# Binder changes at the SirB1 N-terminal domain interface

The target was a SirB1 N-terminal domain-containing protein from Bacteroidota, and the binder was a nanobody, numbered sequentially along its chain.

Target sequence: MWIVATYQYPEIELEKLRQELEQIYYEVWLEFRPELYPLDQIKIINGVIFNKLKFGANTKNFHSPGNSMINVVLESRKGNPITLCVIYMLVAQKLKLPVYGVNLPNLFILTYKDDNHQFYINAFNRGLIFSKQDIENYIHELHLVPQQSFFEPCPAIEIVRRALRNLIMSFEKMGEHAKAEEVKLLLIEISDGGDLGV
Starting binder sequence: QVQLQESGGGLVQAGGSLRLSCAASGSISKSYGVGWYRQAPGKQRELVAHSSTLGLIDYADSVKGRFTISRDNAKNTVYLQMNSLKPEDTAVYYCNAYRLSAKSGLLQYWGQGTQVTVSS

Backbone model:
Amino acid sequence: MWIVATYQYPEIELEKLRQELEQIYYEVWLEFRPELYPLDQIKIINGVIFNKLKFGANTKNFHSPGNSMINVVLESRKGNPITLCVIYMLVAQKLKLPVYGVNLPNLFILTYKDDNHQFYINAFNRGLIFSKQDIENYIHELHLVPQQSFFEPCPAIEIVRRALRNLIMSFEKMGEHAKAEEVKLLLIEISDGGDLGV
Amino acid sequence: QVQLQESGGGLVQAGGSLRLSCAASGSISKSYGVGWYRQAPGKQRELVAHSSTLGLIDYADSVKGRFTISRDNAKNTVYLQMNSLKPEDTAVYYCNAYRLSAKSGLLQYWGQGTQVTVSS
């Protein structure tokens, strides 16, 4: 959980980031009812995050590096699939909900998975809920062979890697080659020796 | 391609009922989520009723208990039954259909809208 925030910011900025995330958690907690079925719990979280707090997709600047920077997203309330999923996931996990990232080709989403239930949450599209069959149809539309990893929670380190790749692409598209190279070096460090990011 | 066309709007007195229909020009299988939205003058478009791709139904608090969303897949049609109408229900009502897609994550279709006016 902490790993994603730690790689992006100095320690003082991390405390400010934590306080902002805590406020989002508190807003959700005020409306949250732990006795409800999982789908109803997710509907409450969606209502607070996307309706009350106005988090959403950045439709004006799709390739802005700010979409990949959690501190910018928390201020602007606009992000990309990764940053919106990370914010959602961190809040849900603080509520003790089994919400994890799912690394699809061309799409990053969430899954709610416990022993008895599994469904998918598209944070980029206001938390819309999808079934396993919807994921299968998506994979078939891409002409890909289904793999177990397309349906299962991905490791936290893979979320960080995907966020860094998105940031690299954004900097390169804007001509910020020095910044892109700095992020590439970080990605290499995480990929080659990143088991301690723990 | 799916095209959506709403019908059934009009003028009705408070306490009355209307049934909106949304005809789809393509197949809207059970793999599509469907919904009704409304927009009053000077306000943002808001969700009224939604049936997810899993068949889970959700209503705005302001219409819960009064409105019912349904669909007839054989007729390729989505319905909104509106009972106990109030003047604050006055708006243009829009039909929506969507599915998960590799293109932008979500493929959506919208109708042109039908006016509902509830007089006091």

All structures and effects on binding given here are a structure prediction model's reasonable guesses; none was measured.

## Hydrophobic and charged contacts of CDR2 and CDR3

The first mutant carried two changes to the starting design, which was the first incumbent: L56V in CDR2 and L100V in CDR3. L56 lightly touched target L39, while L100 sat against target L107, F130, I135 and Y138. The double mutant's predicted engagement with the target faded sharply, and the starting design stayed the incumbent. The model could not place the mutant with confidence, so there were no new contacts to read. Valine is smaller than leucine and may have filled the hydrophobic site around L100 less well, but the two changes were not separated.

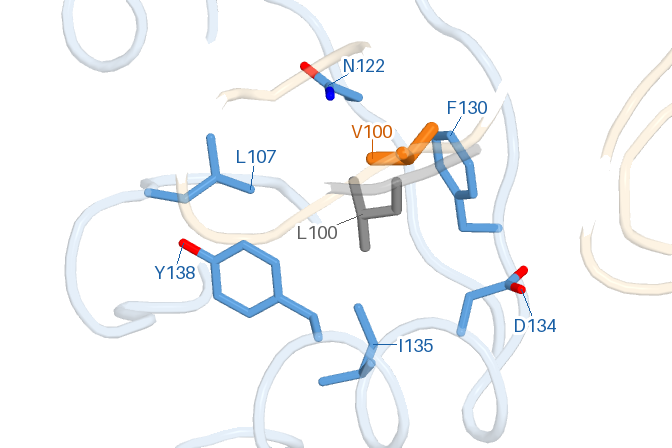
L100V laid onto the earlier design's pose (old side chain gray, new orange, target blue), with target L107, N122, F130, D134, I135 and Y138. In every panel, a dashed line is a polar contact in that particular model; some don't hold up in repeat predictions, and the text doesn't count them.

The second mutant combined T53Y and I57V in CDR2 with R99K and L106W in CDR3. T53 contacted target F130 and D134 and hydrogen-bonded to D134; I57 grazed target K43; R99 formed a salt bridge with target E141; and L106 lay against target N125 and L128. Together, the four changes probably impaired binding badly, and the incumbent was kept. Again no pose was reliable. The added bulk of tyrosine and tryptophan may have been hard to fit, though nothing here isolates either one.

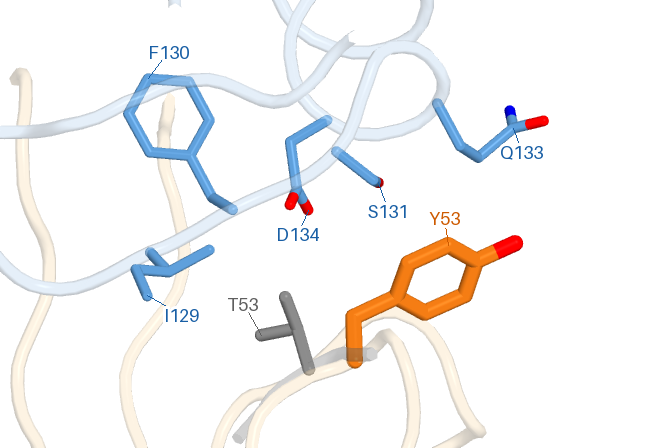
T53Y, with target I129, F130, S131, Q133 and D134.

## The far end of CDR3

The third mutant had one change, K103R. K103 made no steady contact with the target. With arginine in its place, predicted affinity held about level, and the change was not carried forward. R103 made no steady contact either, and the positive charge was unchanged, which fits a flat result.

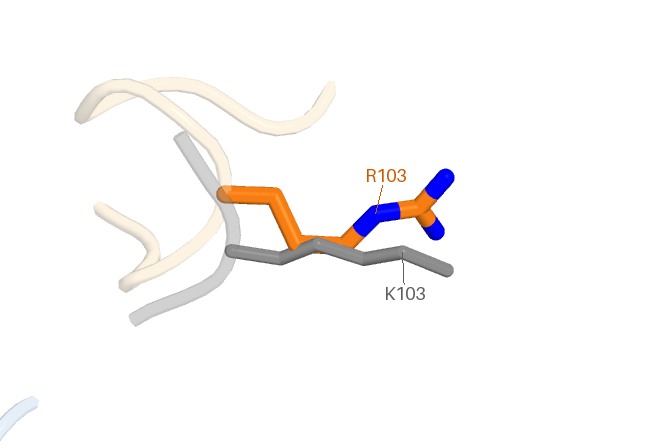
K103R, with no target residue close enough to be drawn.

The next mutant changed A102, also in CDR3, to glycine. A102 rested against target Y138 and L142, and its backbone hydrogen-bonded to target E141. A102G was predicted to leave a stronger binder, and it became the new incumbent. Yet G102 kept only a slight touch on Y138, so the contacts do not explain the gain.

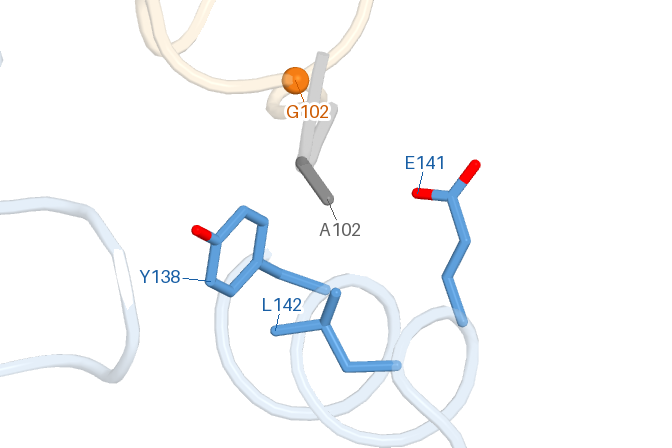
A102G, with target Y138, E141 and L142.

On that background, the following mutant paired K103R with Q108E. K103 now brushed target N106 and L107, and Q108 had no steady target contact. Predicted binding improved over the incumbent, and both changes were carried forward. R103 touched the same two residues as before, whereas E108 formed a salt bridge with target R126. Since K103R alone had been neutral before A102G was in place, the new pairing of opposite charges is the likelier source of the gain.

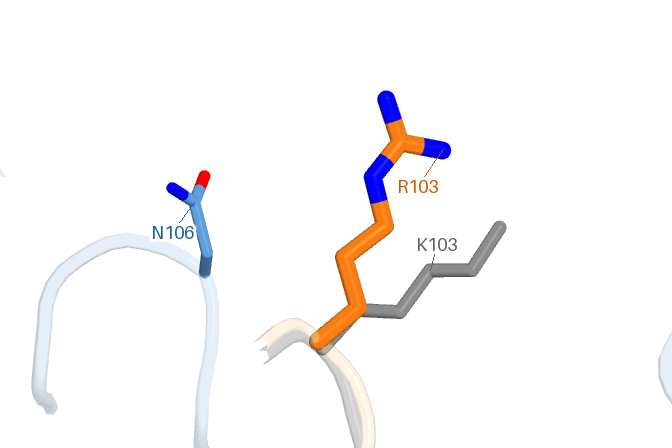
K103R, with target N106.

## CDR1, CDR2 and the aromatic at position 98

The next mutant joined S31G in CDR1 to Y98F in CDR3. S31 lightly touched target D134 and N137, and Y98 lay against target L128 and F130. Computed against the incumbent, the outcome was negative for binding, and neither change was kept. F98 held both of its neighbors, while G31 lost its touch on N137. That small loss may have contributed, but the contacts do not settle which change mattered.

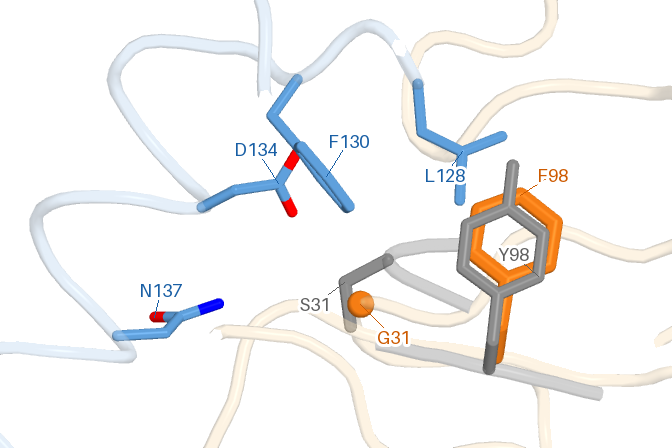
Y98F and S31G, with target L128, F130, D134 and N137.

S31G returned in the next mutant, now with S52A in CDR2, where S52 had no steady contact with the target. Predicted engagement weakened greatly, and the incumbent stood. G31 again touched only D134, and A52 gained nothing steady. Nearby, T53 lost its packing against F130 and D134, and L54 lost I129. Those CDR2 losses probably mattered, although the mutant does not show which change caused them.

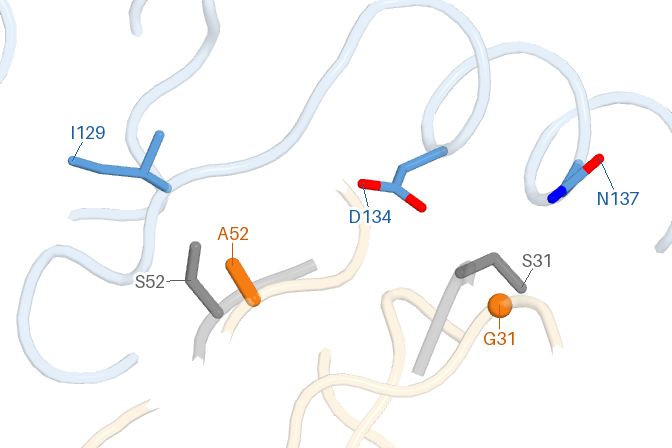
S31G and S52A, with target I129, D134 and N137.

A four-change mutant followed: L54Q, L56Y, Y98W and S104R. L54 packed against target I129, F130 and S131, and L56 against L39. Y98 covered L128 and F130, while S104 met target F124 and made a backbone hydrogen bond to N125. The set probably impaired binding severely, and it was dropped. The binder shifted. Q54 kept only a backbone hydrogen bond to S131, while Y56 reached L39, F119 and S131 and hydrogen-bonded to the backbone of Q118. W98 added D134 to its neighbors, and R104 moved to target F62 but kept the bond to N125. T53 lost F130 and S101 lost its hydrogen bond to E141, but K30 and H50 gained contacts. With gains and losses this mixed, the contacts do not explain the size of the drop.

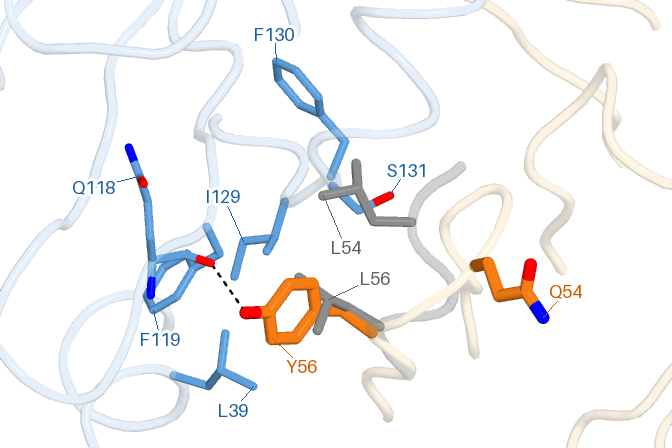
L54Q and L56Y, the old binder laid onto the new pose, with target L39, Q118, F119, I129, F130 and S131.

## CDR3 between E141 and R126

The next mutant carried S31R, L56V, S101T and G102E. S31 lightly touched D134 and N137, L56 packed against L39, S101 hydrogen-bonded to E141, and G102 grazed Y138. With all four in the binder, predicted affinity fell steeply, and the incumbent remained. No confident placement emerged. E102 would bring a negative charge near target E141, so repulsion is one plausible cause among the four changes.

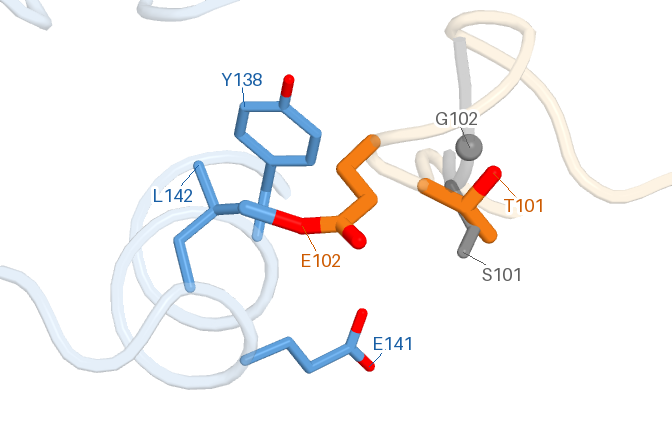
G102E and S101T, with target Y138, E141 and L142.

Another CDR3 set combined G102W, R103E, S104W and E108W. G102 grazed Y138, R103 brushed N106 and L107, S104 met F124 and N125, and E108 held its salt bridge with R126. The model expected a much weaker binder, and none of the changes was adopted. The pose was again unreliable. Tryptophan at 108 cannot supply the negative charge that paired with R126, which may be part of the cause.

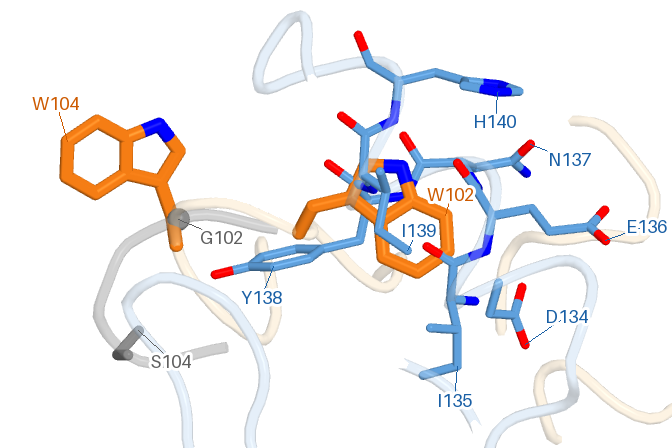
G102W and S104W laid onto the earlier design's pose, with target D134, I135, E136, N137, Y138, I139 and H140.

L106I was then tried alone. L106 packed against target N125 and L128. Predicted binding held about steady versus the incumbent, which was retained. I106 kept N125 but lost L128. The two side chains are similar in size and equally hydrophobic, which may be why little changed.

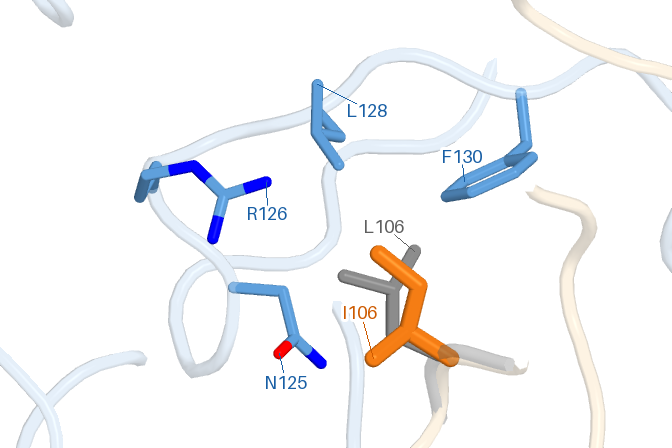
L106I, with target N125, R126, L128 and F130.

## CDR2 and the residues around it

The next mutant changed only L54, which packed against I129, F130 and S131, to glycine. Computed L54G came out flat against the incumbent and was not carried forward. The binder shifted, and G54 kept a backbone hydrogen bond to S131. T53 and Y98 lost F130, and L56 lost L39. In exchange, Y37 hydrogen-bonded to R126, and H50 packed against L128 and hydrogen-bonded to the backbone of I129. These gains may have offset the losses.

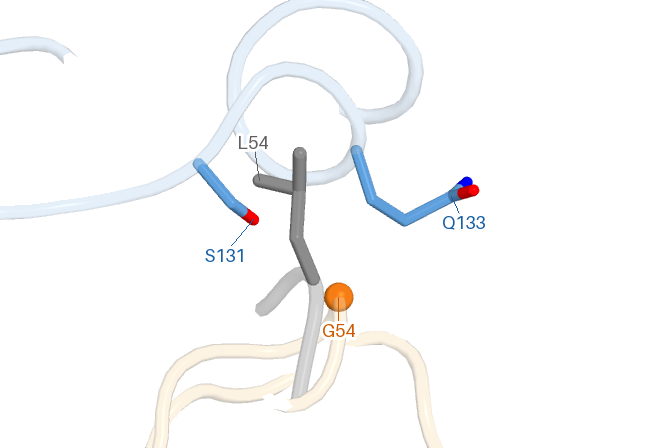
L54G, the old binder laid onto the new pose, with target S131 and Q133.

Next came L56M, D58E, Y98Q and E108Y together. L56 packed against L39, D58 formed a salt bridge with target K43, Y98 covered L128 and F130, and E108 paired with R126. Predicted engagement dropped sharply, and the incumbent was unchanged. No pose was trustworthy. D58E preserved its charge, but E108Y removed one and Y98Q replaced an aromatic ring with a polar chain, so those two are the likelier culprits.

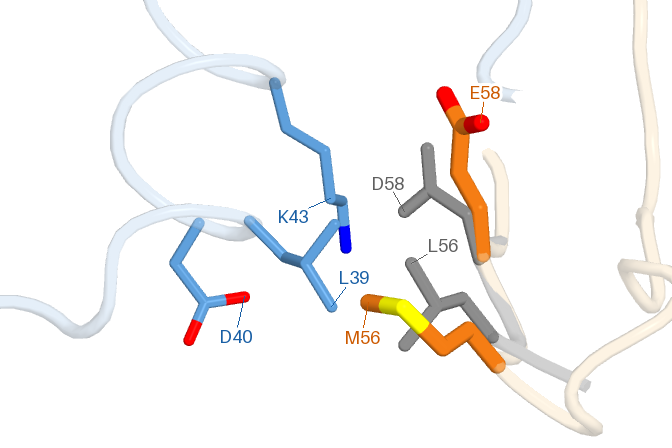
L56M and D58E laid onto the earlier design's pose, with target L39, D40 and K43.

The following mutant paired S52A with R99K. S52 had no steady contact, and R99 formed a salt bridge with E141. The pair probably impaired binding heavily and was not kept. K99 preserved the salt bridge, as its like charge would allow, and A52 lightly touched I129, F130, S131 and D134. But the binder shifted, T53 lost F130, and L54 lost both I129 and F130. The weakened CDR2 packing is a plausible reason.

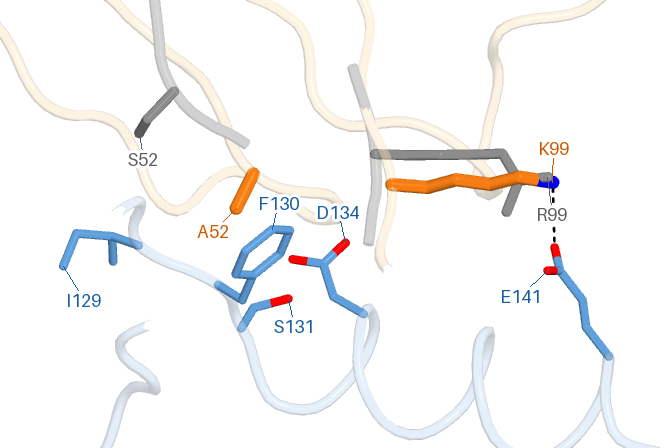
R99K and S52A, with target I129, F130, S131, D134 and E141.

S52A appeared again with L54G, D58S and Y98F. S52 was still without steady contact, L54 packed against I129, F130 and S131, D58 paired with K43, and Y98 covered L128 and F130. With these four in the binder, predicted affinity rose, and the mutant became the new incumbent. After a shift in pose, A52 packed against F130, G54 made a backbone hydrogen bond to Q133, and F98 kept F130. S58 only grazed L39 and K43. T53 lost F130 and S101 lost E141, while Y37 gained R126 and H50 gained I129. The hydrophobic contacts of A52 and F98 with F130 may have helped, but no single change can be credited.

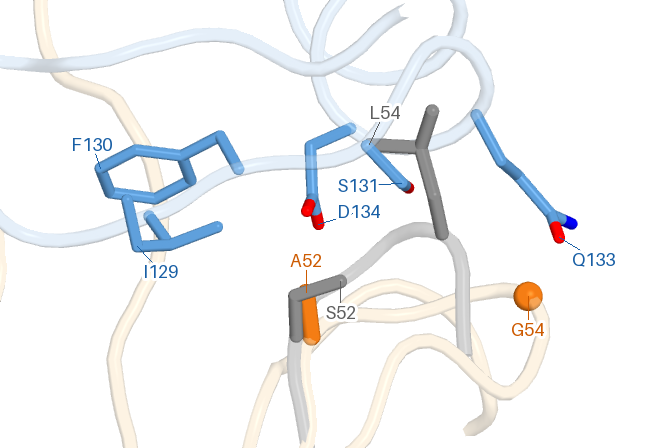
L54G and S52A, the old binder laid onto the new pose, with target I129, F130, S131, Q133 and D134.

The last mutant joined S58N to E108D. S58 grazed L39 and K43, and E108 held R126. It was predicted to be a weaker binder, and the incumbent stayed. N58 packed against K43 and K30 gained a backbone hydrogen bond to N137, but D108 had no steady contact and Y37 lost R126. Aspartate is shorter than glutamate and may not have reached R126.

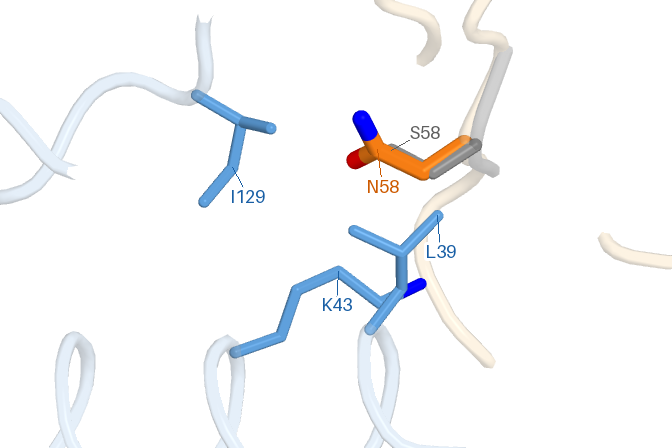
S58N, with target L39, K43 and I129.

The best design overall was therefore the S52A, L54G, D58S and Y98F mutant, which also carried A102G, K103R and Q108E. It was predicted to bind far better than the starting design.

Final binder sequence: QVQLQESGGGLVQAGGSLRLSCAASGSISKSYGVGWYRQAPGKQRELVAHSATGGLISYADSVKGRFTISRDNAKNTVYLQMNSLKPEDTAVYYCNAFRLSGRSGLLEYWGQGTQVTVSS

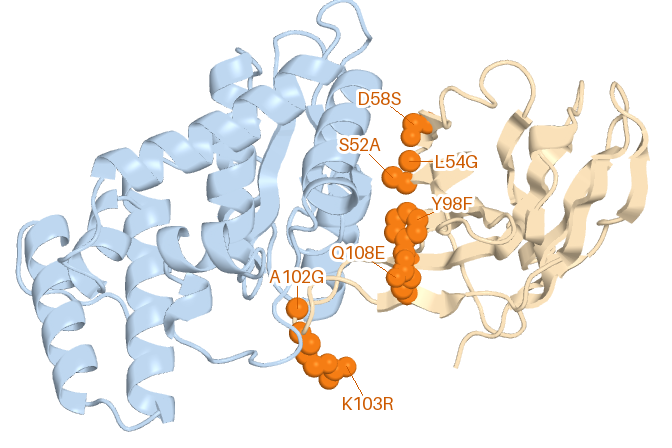
The whole final complex, target pale blue and binder pale orange, with the side chains that differ from the start as orange spheres.

## What this target wants from a binder

The predictions favor a hydrophobic core flanked by matched charges. Around target F130, L100 fills a site lined by L107, I135 and Y138, and leucine is the safer choice there, though valine was tried only alongside another change. Position 98 suits an aromatic: phenylalanine is in the best design, while glutamine and tryptophan appeared only in failed combinations. Position 106 accepts leucine or isoleucine.

Position 108 wants a negative charge with glutamate's reach, to meet target R126. Position 99 wants a positive charge facing E141; lysine kept that contact, but in a mutant that fared badly. Position 102 favors glycine over alanine, and larger or negative side chains there look risky.

In CDR2, T53 hydrogen-bonds to S131 and D134 in the final design and is best left alone. Positions 52 and 54 seem to depend on each other: S52A accompanied large losses while L54 was present, yet belonged to the best design with G54. The D58 salt bridge proved dispensable in that setting. Above all, the predictions advise against adding bulk at several positions at once.